Biochemist: The target is the HicB-like antitoxin of toxin-antitoxin system domain-containing protein from Lactobacillaceae, possibly just one domain of it.

Target sequence: MKKPNVVSYPAIFDNQNNEGYYTVTFPDIPDTVSQGKTLEEAIHEAPDAIAIALPDYEKYPHSSDIQQIQAKNPDKIVRMVSVNMNAKM

Starting nanobody, numbered sequentially along the chain: QVQLQESGGGLVQAGGSLRLSCAASGTTSNIYSMGWYRQAPGKEREFVATILPLGGANYADSVKGRFTISRDNAKNTVYLQMNSLKPEDTAVYYCAVKIILDSSTLESRRYWGQGTQVTVSS

A model of the two together, with the target as the first chain:
């Protein structure tokens, strides 16, 4: 049985200037982006973007404080996104 | 296999503009993201911009407001419009694509172009 390897990162959900979709960015994983046509879809897809990005890193990035990220992005939705990296295998 | 061909590099004076293009060919049906990285002499390769099929994009802080990434999904081509160029933007610019190899495990692979030189003179 593999031990859990759950990682969590704040994600920023932005529908500004989008015509029917959200763009999802990760302040701690700058070369990663996700998307969804609705907020619900964007929330469901965000864990997969982390799972796709993290294997490229020798050492996982540090996870920022969600409250500090929200304070810098007052007009956007900020959520913690979690994924179990071992569940993808 | 995926092959990437960059074009549009060159020499330009500071304040000028260039537009880079990168066409993907071969097995392109599972392209997840397309993007640009750059590497200046003596430095590590750094992220510039990435874009997803619906147009969701992200940029390195150093290029926000000056560079715009776009893609043509029908042509499997990604573009980088570079405005207000600075000598610090001088680098080899690499196109990159990430392909999902297995949708259930999200195993992926990144493919790199050969690079195109951008030189910004002061």

Structural biologist: All the structures and binding effects here are predictions rather than measurements, and they may be mistaken.

Biochemist: The first round is L106M. What does that leucine touch?

Structural biologist: Leu106, in the nanobody's CDR3, rests against the target's helical residues Asp48 and Ile52. The mutant ranks about level with the starting design, which remains the incumbent. Methionine keeps the same partners, and the binder's Tyr32 gains a hydrogen bond to the backbone of target Val33. Either greasy side chain seems to serve.

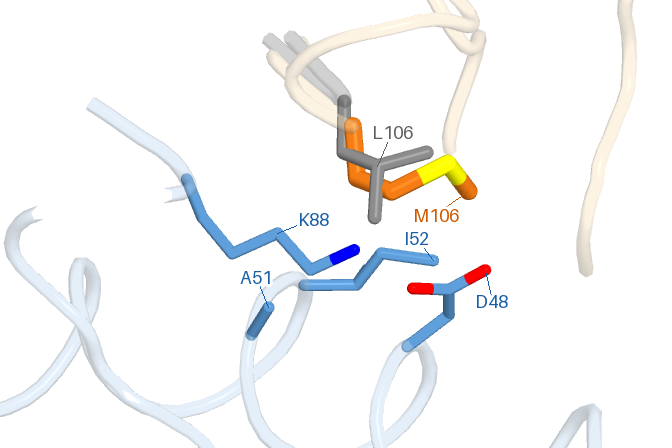
L106M near Asp48 and Ile52, with the old side chain in gray, the new one in orange and target residues in blue. The close-ups each come from a single predicted structure, whose polar contacts are dashed; only those that persist from model to model count as bonds in the text.

Biochemist: What about G56Y, in CDR2?

Structural biologist: Gly56 only grazes the target's Tyr21, Thr23, Val33 and Gln35. With tyrosine, the design is predicted to bind more weakly. The ring packs against Tyr21 and Gln35 and hydrogen bonds to the latter, but the binder's Thr50 and Leu52 lose packing along the target's Val33 to Gln35. Its bulk probably pushes those neighbors away.

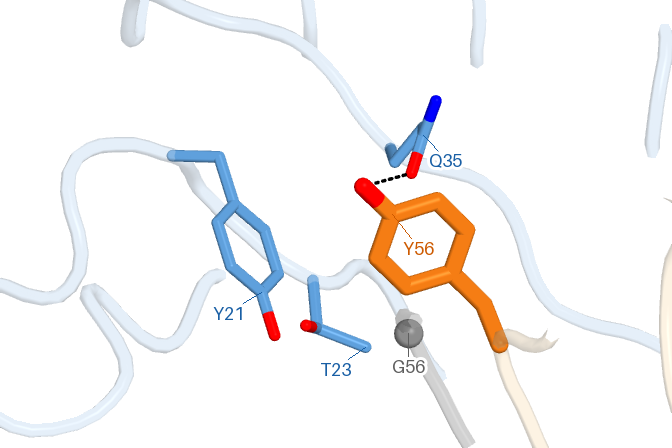
G56Y beside target Tyr21, Thr23 and Gln35.

Biochemist: And N58Q, which lengthens a CDR2 amide?

Structural biologist: Asn58 lies against target Thr25 and hydrogen bonds to the backbone of Pro30. The mutation is computed to be neutral, so asparagine stays. Glutamine gives up that bond but reaches target Val33 as well as Thr25, perhaps an even trade.

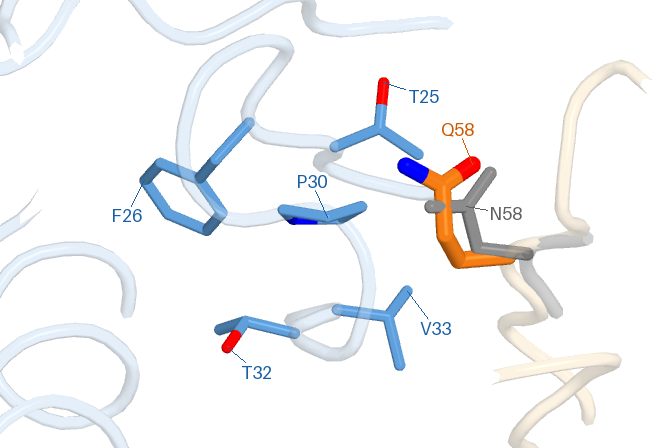
N58Q with target Thr25, Pro30 and Val33.

Biochemist: How does K98R fare?

Structural biologist: Lys98, in CDR3, packs on target Ile52, hydrogen bonds to its backbone and forms a salt bridge with Asp56. Arginine ranks better and joins the incumbent. It retains the packing and salt bridge without the backbone bond, while the binder's Thr105 now meets target Lys88. Its broad guanidinium group may pair better with the carboxylate, though the contacts alone don't settle the reason.

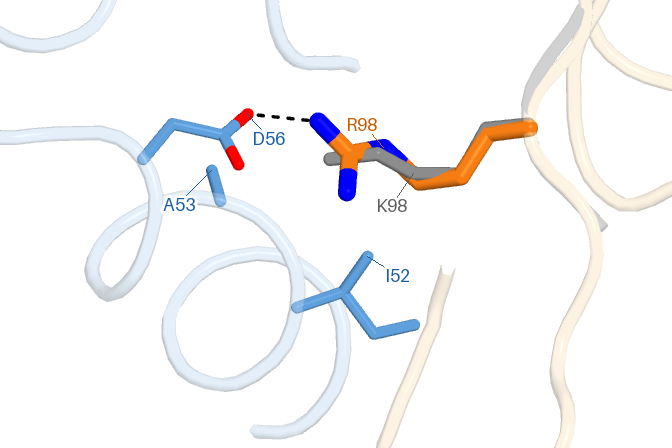
K98R next to target Ile52 and Asp56.

Biochemist: Does adding a methyl group with S104T matter?

Structural biologist: Ser104 of CDR3 just brushes the target's Lys88 and Met89. Predicted binding is essentially unchanged, and serine is kept. Threonine finds no lasting partner, suggesting that this position is peripheral.

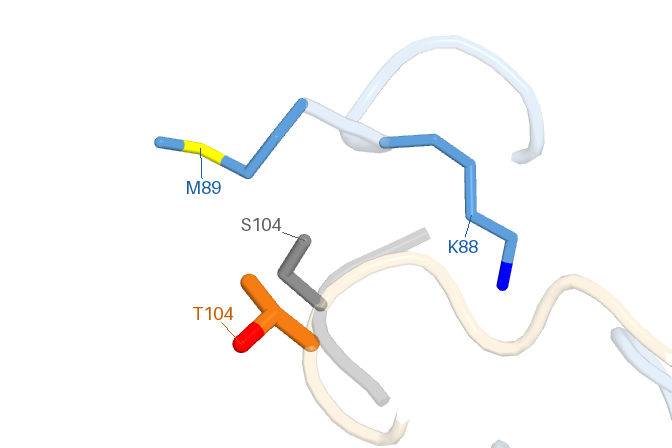
S104T near target Lys88 and Met89.

Biochemist: What happens with P53Q?

Structural biologist: Pro53, in CDR2, makes only glancing contact with target Gln35. The variant ranks alongside the incumbent without replacing it. Glutamine could form hydrogen bonds, but it engages Gln35 no more than proline does.

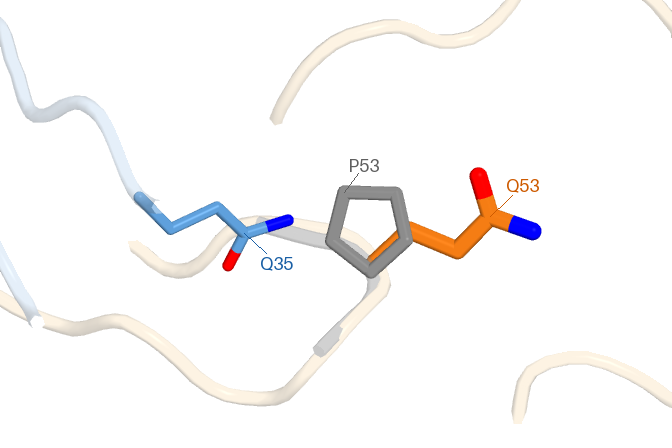
P53Q beside target Gln35.

Biochemist: And P53D at the same position?

Structural biologist: Again we start from a proline that hardly reaches Gln35. This design is predicted to bind more tightly and becomes the incumbent. Asp53 hydrogen bonds to target Gln35, although the binder's Tyr37 loses its bond to target Asp31 and Thr105 leaves Lys88. The shorter side chain probably places an acceptor where the target's amide can use it.

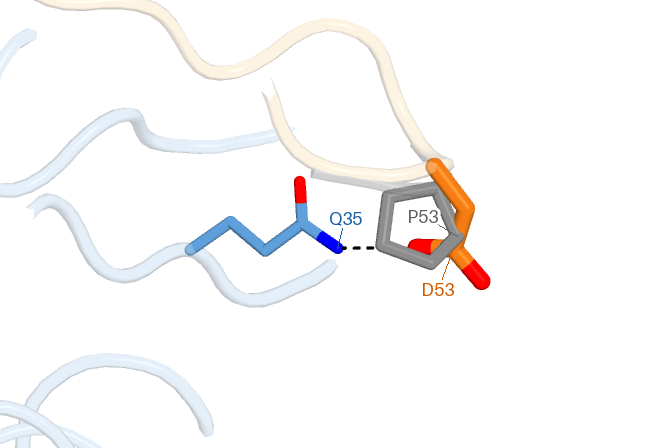
P53D beside target Gln35.

Biochemist: Next door in CDR2 is L52Y. What is the leucine doing?

Structural biologist: The binder's Leu52 lies across the target strand at Val33, Ser34 and Gln35. Tyrosine is computed to be unfavorable, so leucine stays. The ring keeps Ser34 and Gln35, but both it and the binder's Asn58 lose Val33. New hydrogen bonds from binder Tyr32 and Tyr37 don't compensate, which suggests that a close fit against the strand matters more.

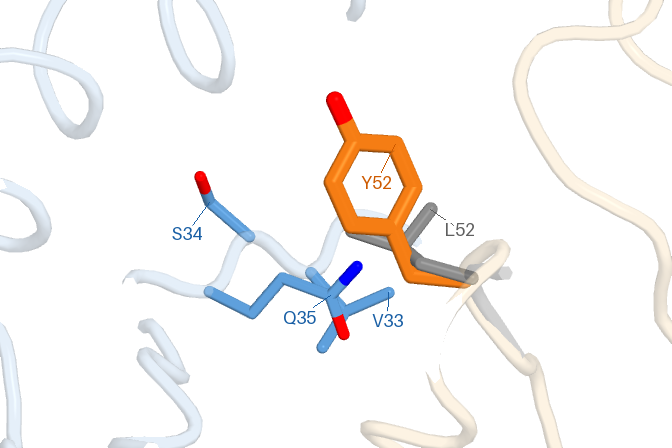
L52Y against target Val33, Ser34 and Gln35.

Biochemist: How about T50Y?

Structural biologist: Thr50, also in CDR2, sits on target Val33. The mutant ranks worse than the incumbent. Tyr50 contacts target Asp31 instead, and the binder's framework Tyr37 regains its bond to that aspartate. The ring is probably too large to settle on the valine, so a nonpolar contact is forfeited.

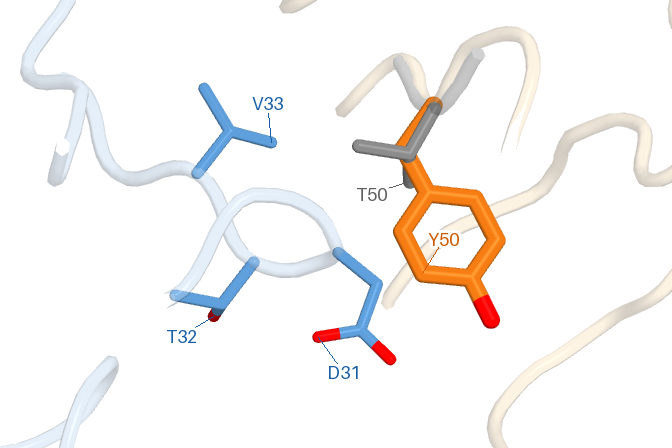
T50Y with target Asp31, Thr32 and Val33.

Biochemist: What does G56I do?

Structural biologist: In the present incumbent, the backbone of Gly56 hydrogen bonds to target Gln35. Weaker binding is predicted for isoleucine. It packs on the target's Thr23, Val33 and Gln35, but the backbone bond goes. The binder's Thr50 and Leu52 lose the same strand contacts as with tyrosine here, while Tyr37, Thr50 and Arg110 pick up target Asp31. Crowding again looks likely.

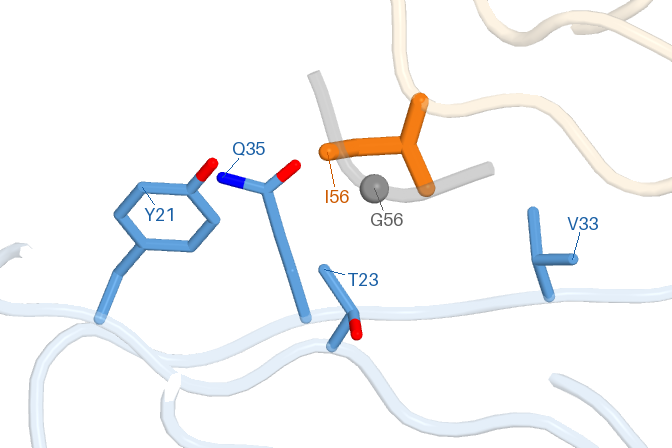
G56I among target Tyr21, Thr23, Val33 and Gln35.

Biochemist: Back in CDR3, what comes of R110H?

Structural biologist: Arg110 forms a salt bridge with target Asp56. The computed effect is negligible, and the incumbent stands. Histidine scarcely reaches the aspartate, so this bridge appears dispensable, perhaps because the binder's Arg98 already pairs with that charge.

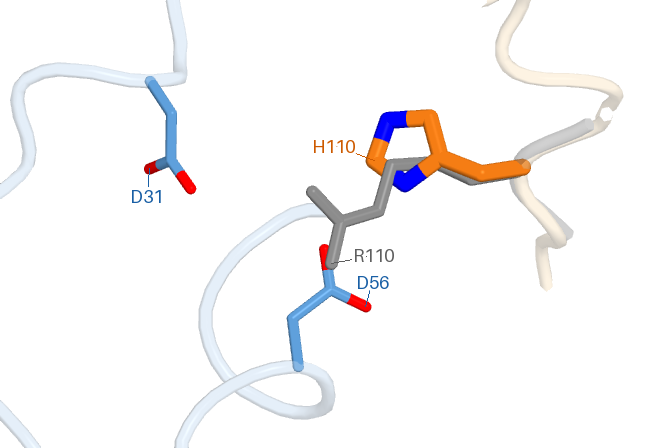
R110H with target Asp31 and Asp56.

Biochemist: And G56A?

Structural biologist: It replaces the same glycine, with its backbone bond to target Gln35. Alanine is computed to be favorable and is carried forward. That bond is lost, but the methyl group nestles against the target's Tyr21 and Thr23, and the neighboring binder residues keep their contacts. It seems to fill a space too small for isoleucine or tyrosine.

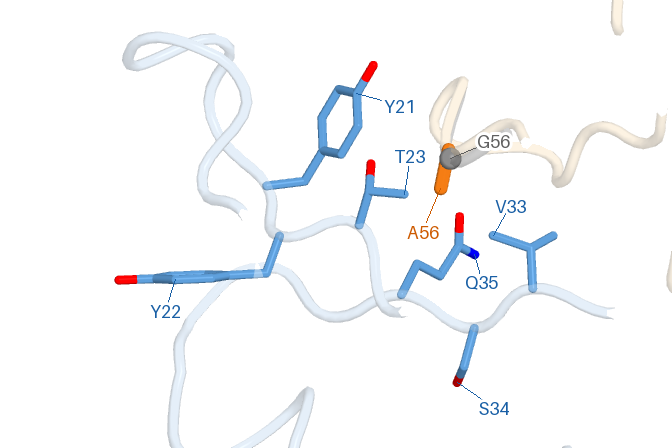
G56A near target Tyr21, Thr23 and Gln35.

Biochemist: How does the design respond to R98G?

Structural biologist: Arg98 supplies packing against target Ile52 and a salt bridge to Asp56. Without it the design ranks worse, so arginine is retained. Glycine makes no stable contact with the target. The cost could come from the lost charge, the lost packing or a floppier loop, and this mutation cannot separate them.

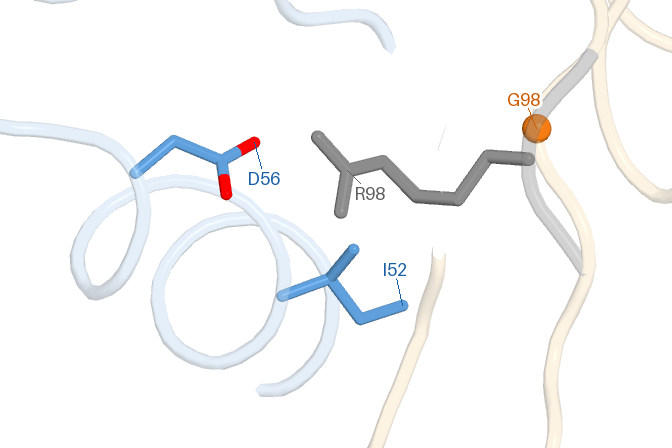
R98G with target Ile52 and Asp56.

Biochemist: What about removing a hydroxyl in CDR1, with Y32F?

Structural biologist: The binder's Tyr32 leans on target Ile52. Phenylalanine is predicted to bind about as tightly, and tyrosine stays. The packing survives, so the ring is probably the useful part.

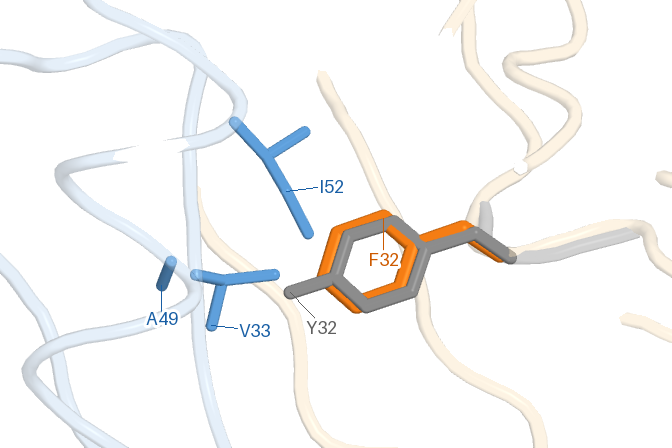
Y32F near target Val33, Ala49 and Ile52.

Biochemist: Where does R110K land?

Structural biologist: The incumbent still has Arg110 bridging to target Asp56. The two designs rank much the same, and nothing is carried forward. Lysine preserves the salt bridge. Taken with the histidine result, this points to a tolerant position.

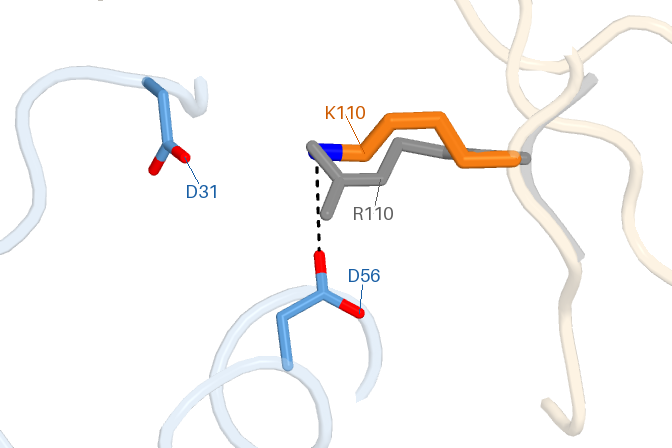
R110K with target Asp31 and Asp56.

Biochemist: What is the effect of L52G?

Structural biologist: It removes the binder side chain covering the target's Val33, Ser34 and Gln35. The prediction is weaker binding. Glycine barely reaches Val33, and the binder's Leu54 loses its packing on target Tyr21 and Lys37 and its backbone bond to Gln35. Binder Ala56 gains a backbone bond to Gln35, and Tyr37 and Thr50 contact target Asp31, but that is not enough. Leu52 appears to seat the surrounding loop as well as supply its own packing.

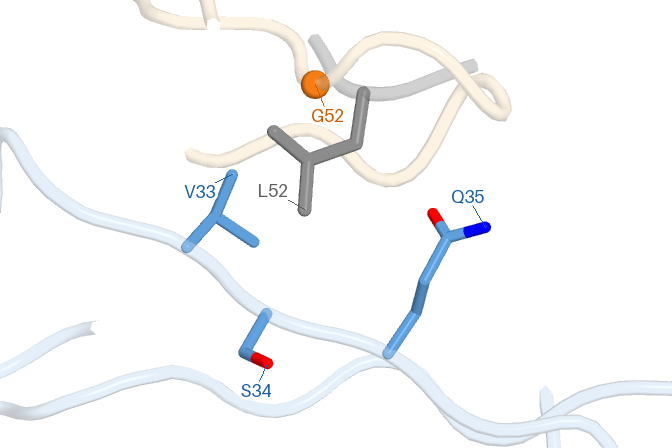
L52G against target Val33, Ser34 and Gln35.

Biochemist: And T50L?

Structural biologist: At this stage Thr50 touches the target's Thr32 and Val33. Leucine comes out as neutral in the computation, leaving the incumbent in place. It holds both contacts, so the site seems to accept a moderate side chain, polar or not, provided it stays on the valine.

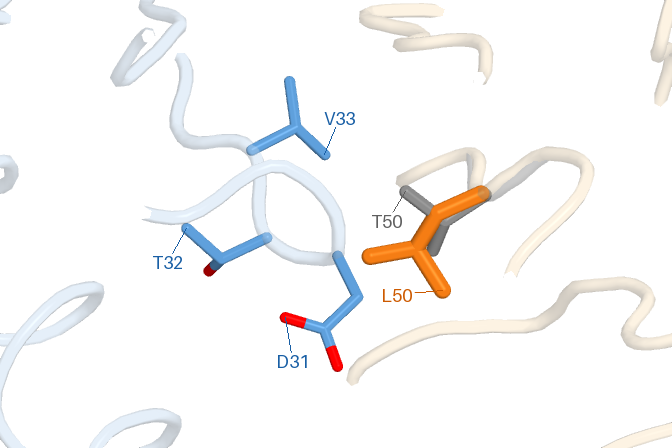
T50L with target Asp31, Thr32 and Val33.

Biochemist: How does N58F compare?

Structural biologist: Asn58 now packs against target Thr25 and Val33 while bonding to the Pro30 backbone. Phenylalanine ranks worse and is dropped. It touches Thr25, Asp31 and Val33 but cannot make that bond, and the binder's framework Phe47 loses target Pro30, though Tyr37 bonds to Asp31 again. Glutamine also lacks the Pro30 bond and is tolerated, so the ring's bulk is the likelier cause.

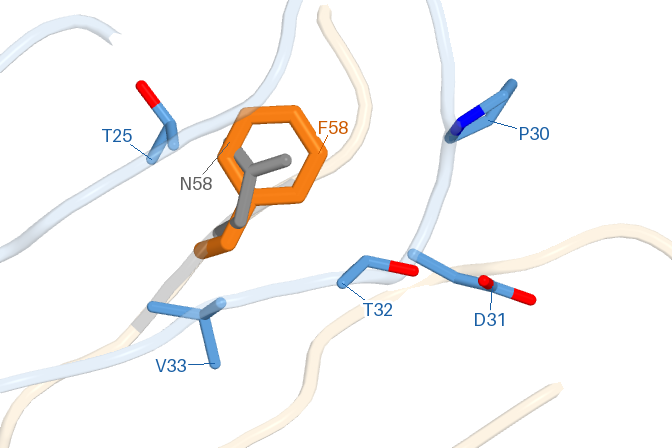
N58F among target Thr25, Pro30, Asp31 and Val33.

Biochemist: What happens when D53N takes away a charge?

Structural biologist: Asp53 hydrogen bonds to target Gln35. Predicted binding hardly moves, and aspartate is kept. Asparagine makes the bond too, implying that reach and hydrogen bonding count for more here than negative charge.

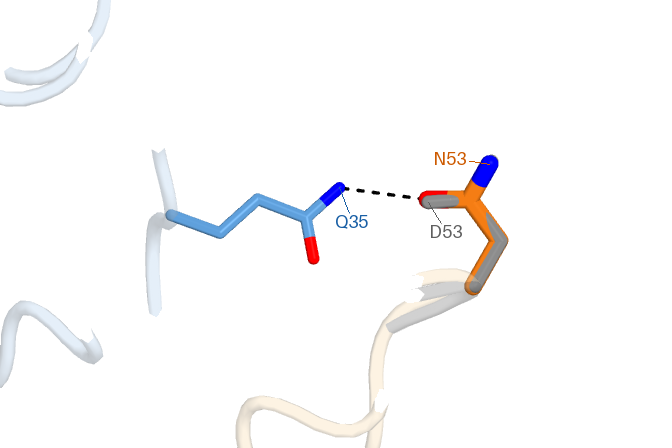
D53N beside target Gln35.

Biochemist: Which design is best overall?

Structural biologist: The one carrying K98R, P53D and G56A. It ranks far better than the starting nanobody, and its interface is predicted with confidence.

Final sequence: QVQLQESGGGLVQAGGSLRLSCAASGTTSNIYSMGWYRQAPGKEREFVATILDLGAANYADSVKGRFTISRDNAKNTVYLQMNSLKPEDTAVYYCAVRIILDSSTLESRRYWGQGTQVTVSS

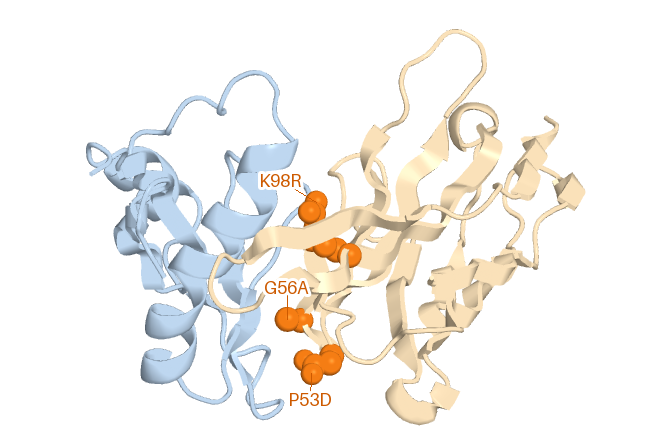
The whole final complex, with the target in pale blue, the binder in pale orange and the side chains that differ from the start as orange spheres.

Biochemist: So what does this target want from a binder?

Structural biologist: The predictions favor a closely fitted CDR2 along the target's Val33 to Gln35. That means leucine at binder position 52, a short hydrogen bonding residue such as aspartate or asparagine at 53, and alanine at 56 against target Tyr21 and Thr23. Threonine or leucine suits position 50, and an amide suits 58. The binder's Leu54 and Phe47, neither of them varied, extend this surface toward target Lys37 and Pro30 respectively.

On the target's helix, the predictions favor arginine at binder position 98, packing on Ile52 and pairing with Asp56. Around that isoleucine sit an aromatic ring at binder position 32, the unvaried Ile100, and leucine or methionine at 106. Positions 104 and 110 tolerate the mutations tried.

They argue against stripping positions 52 or 98 down to glycine, against the aromatic rings tried at 50, 52, 56 and 58, and against isoleucine at 56. Extra contacts with target Asp31 repeatedly appear in designs that rank worse, so they look like poor compensation for disturbing the fit of CDR2.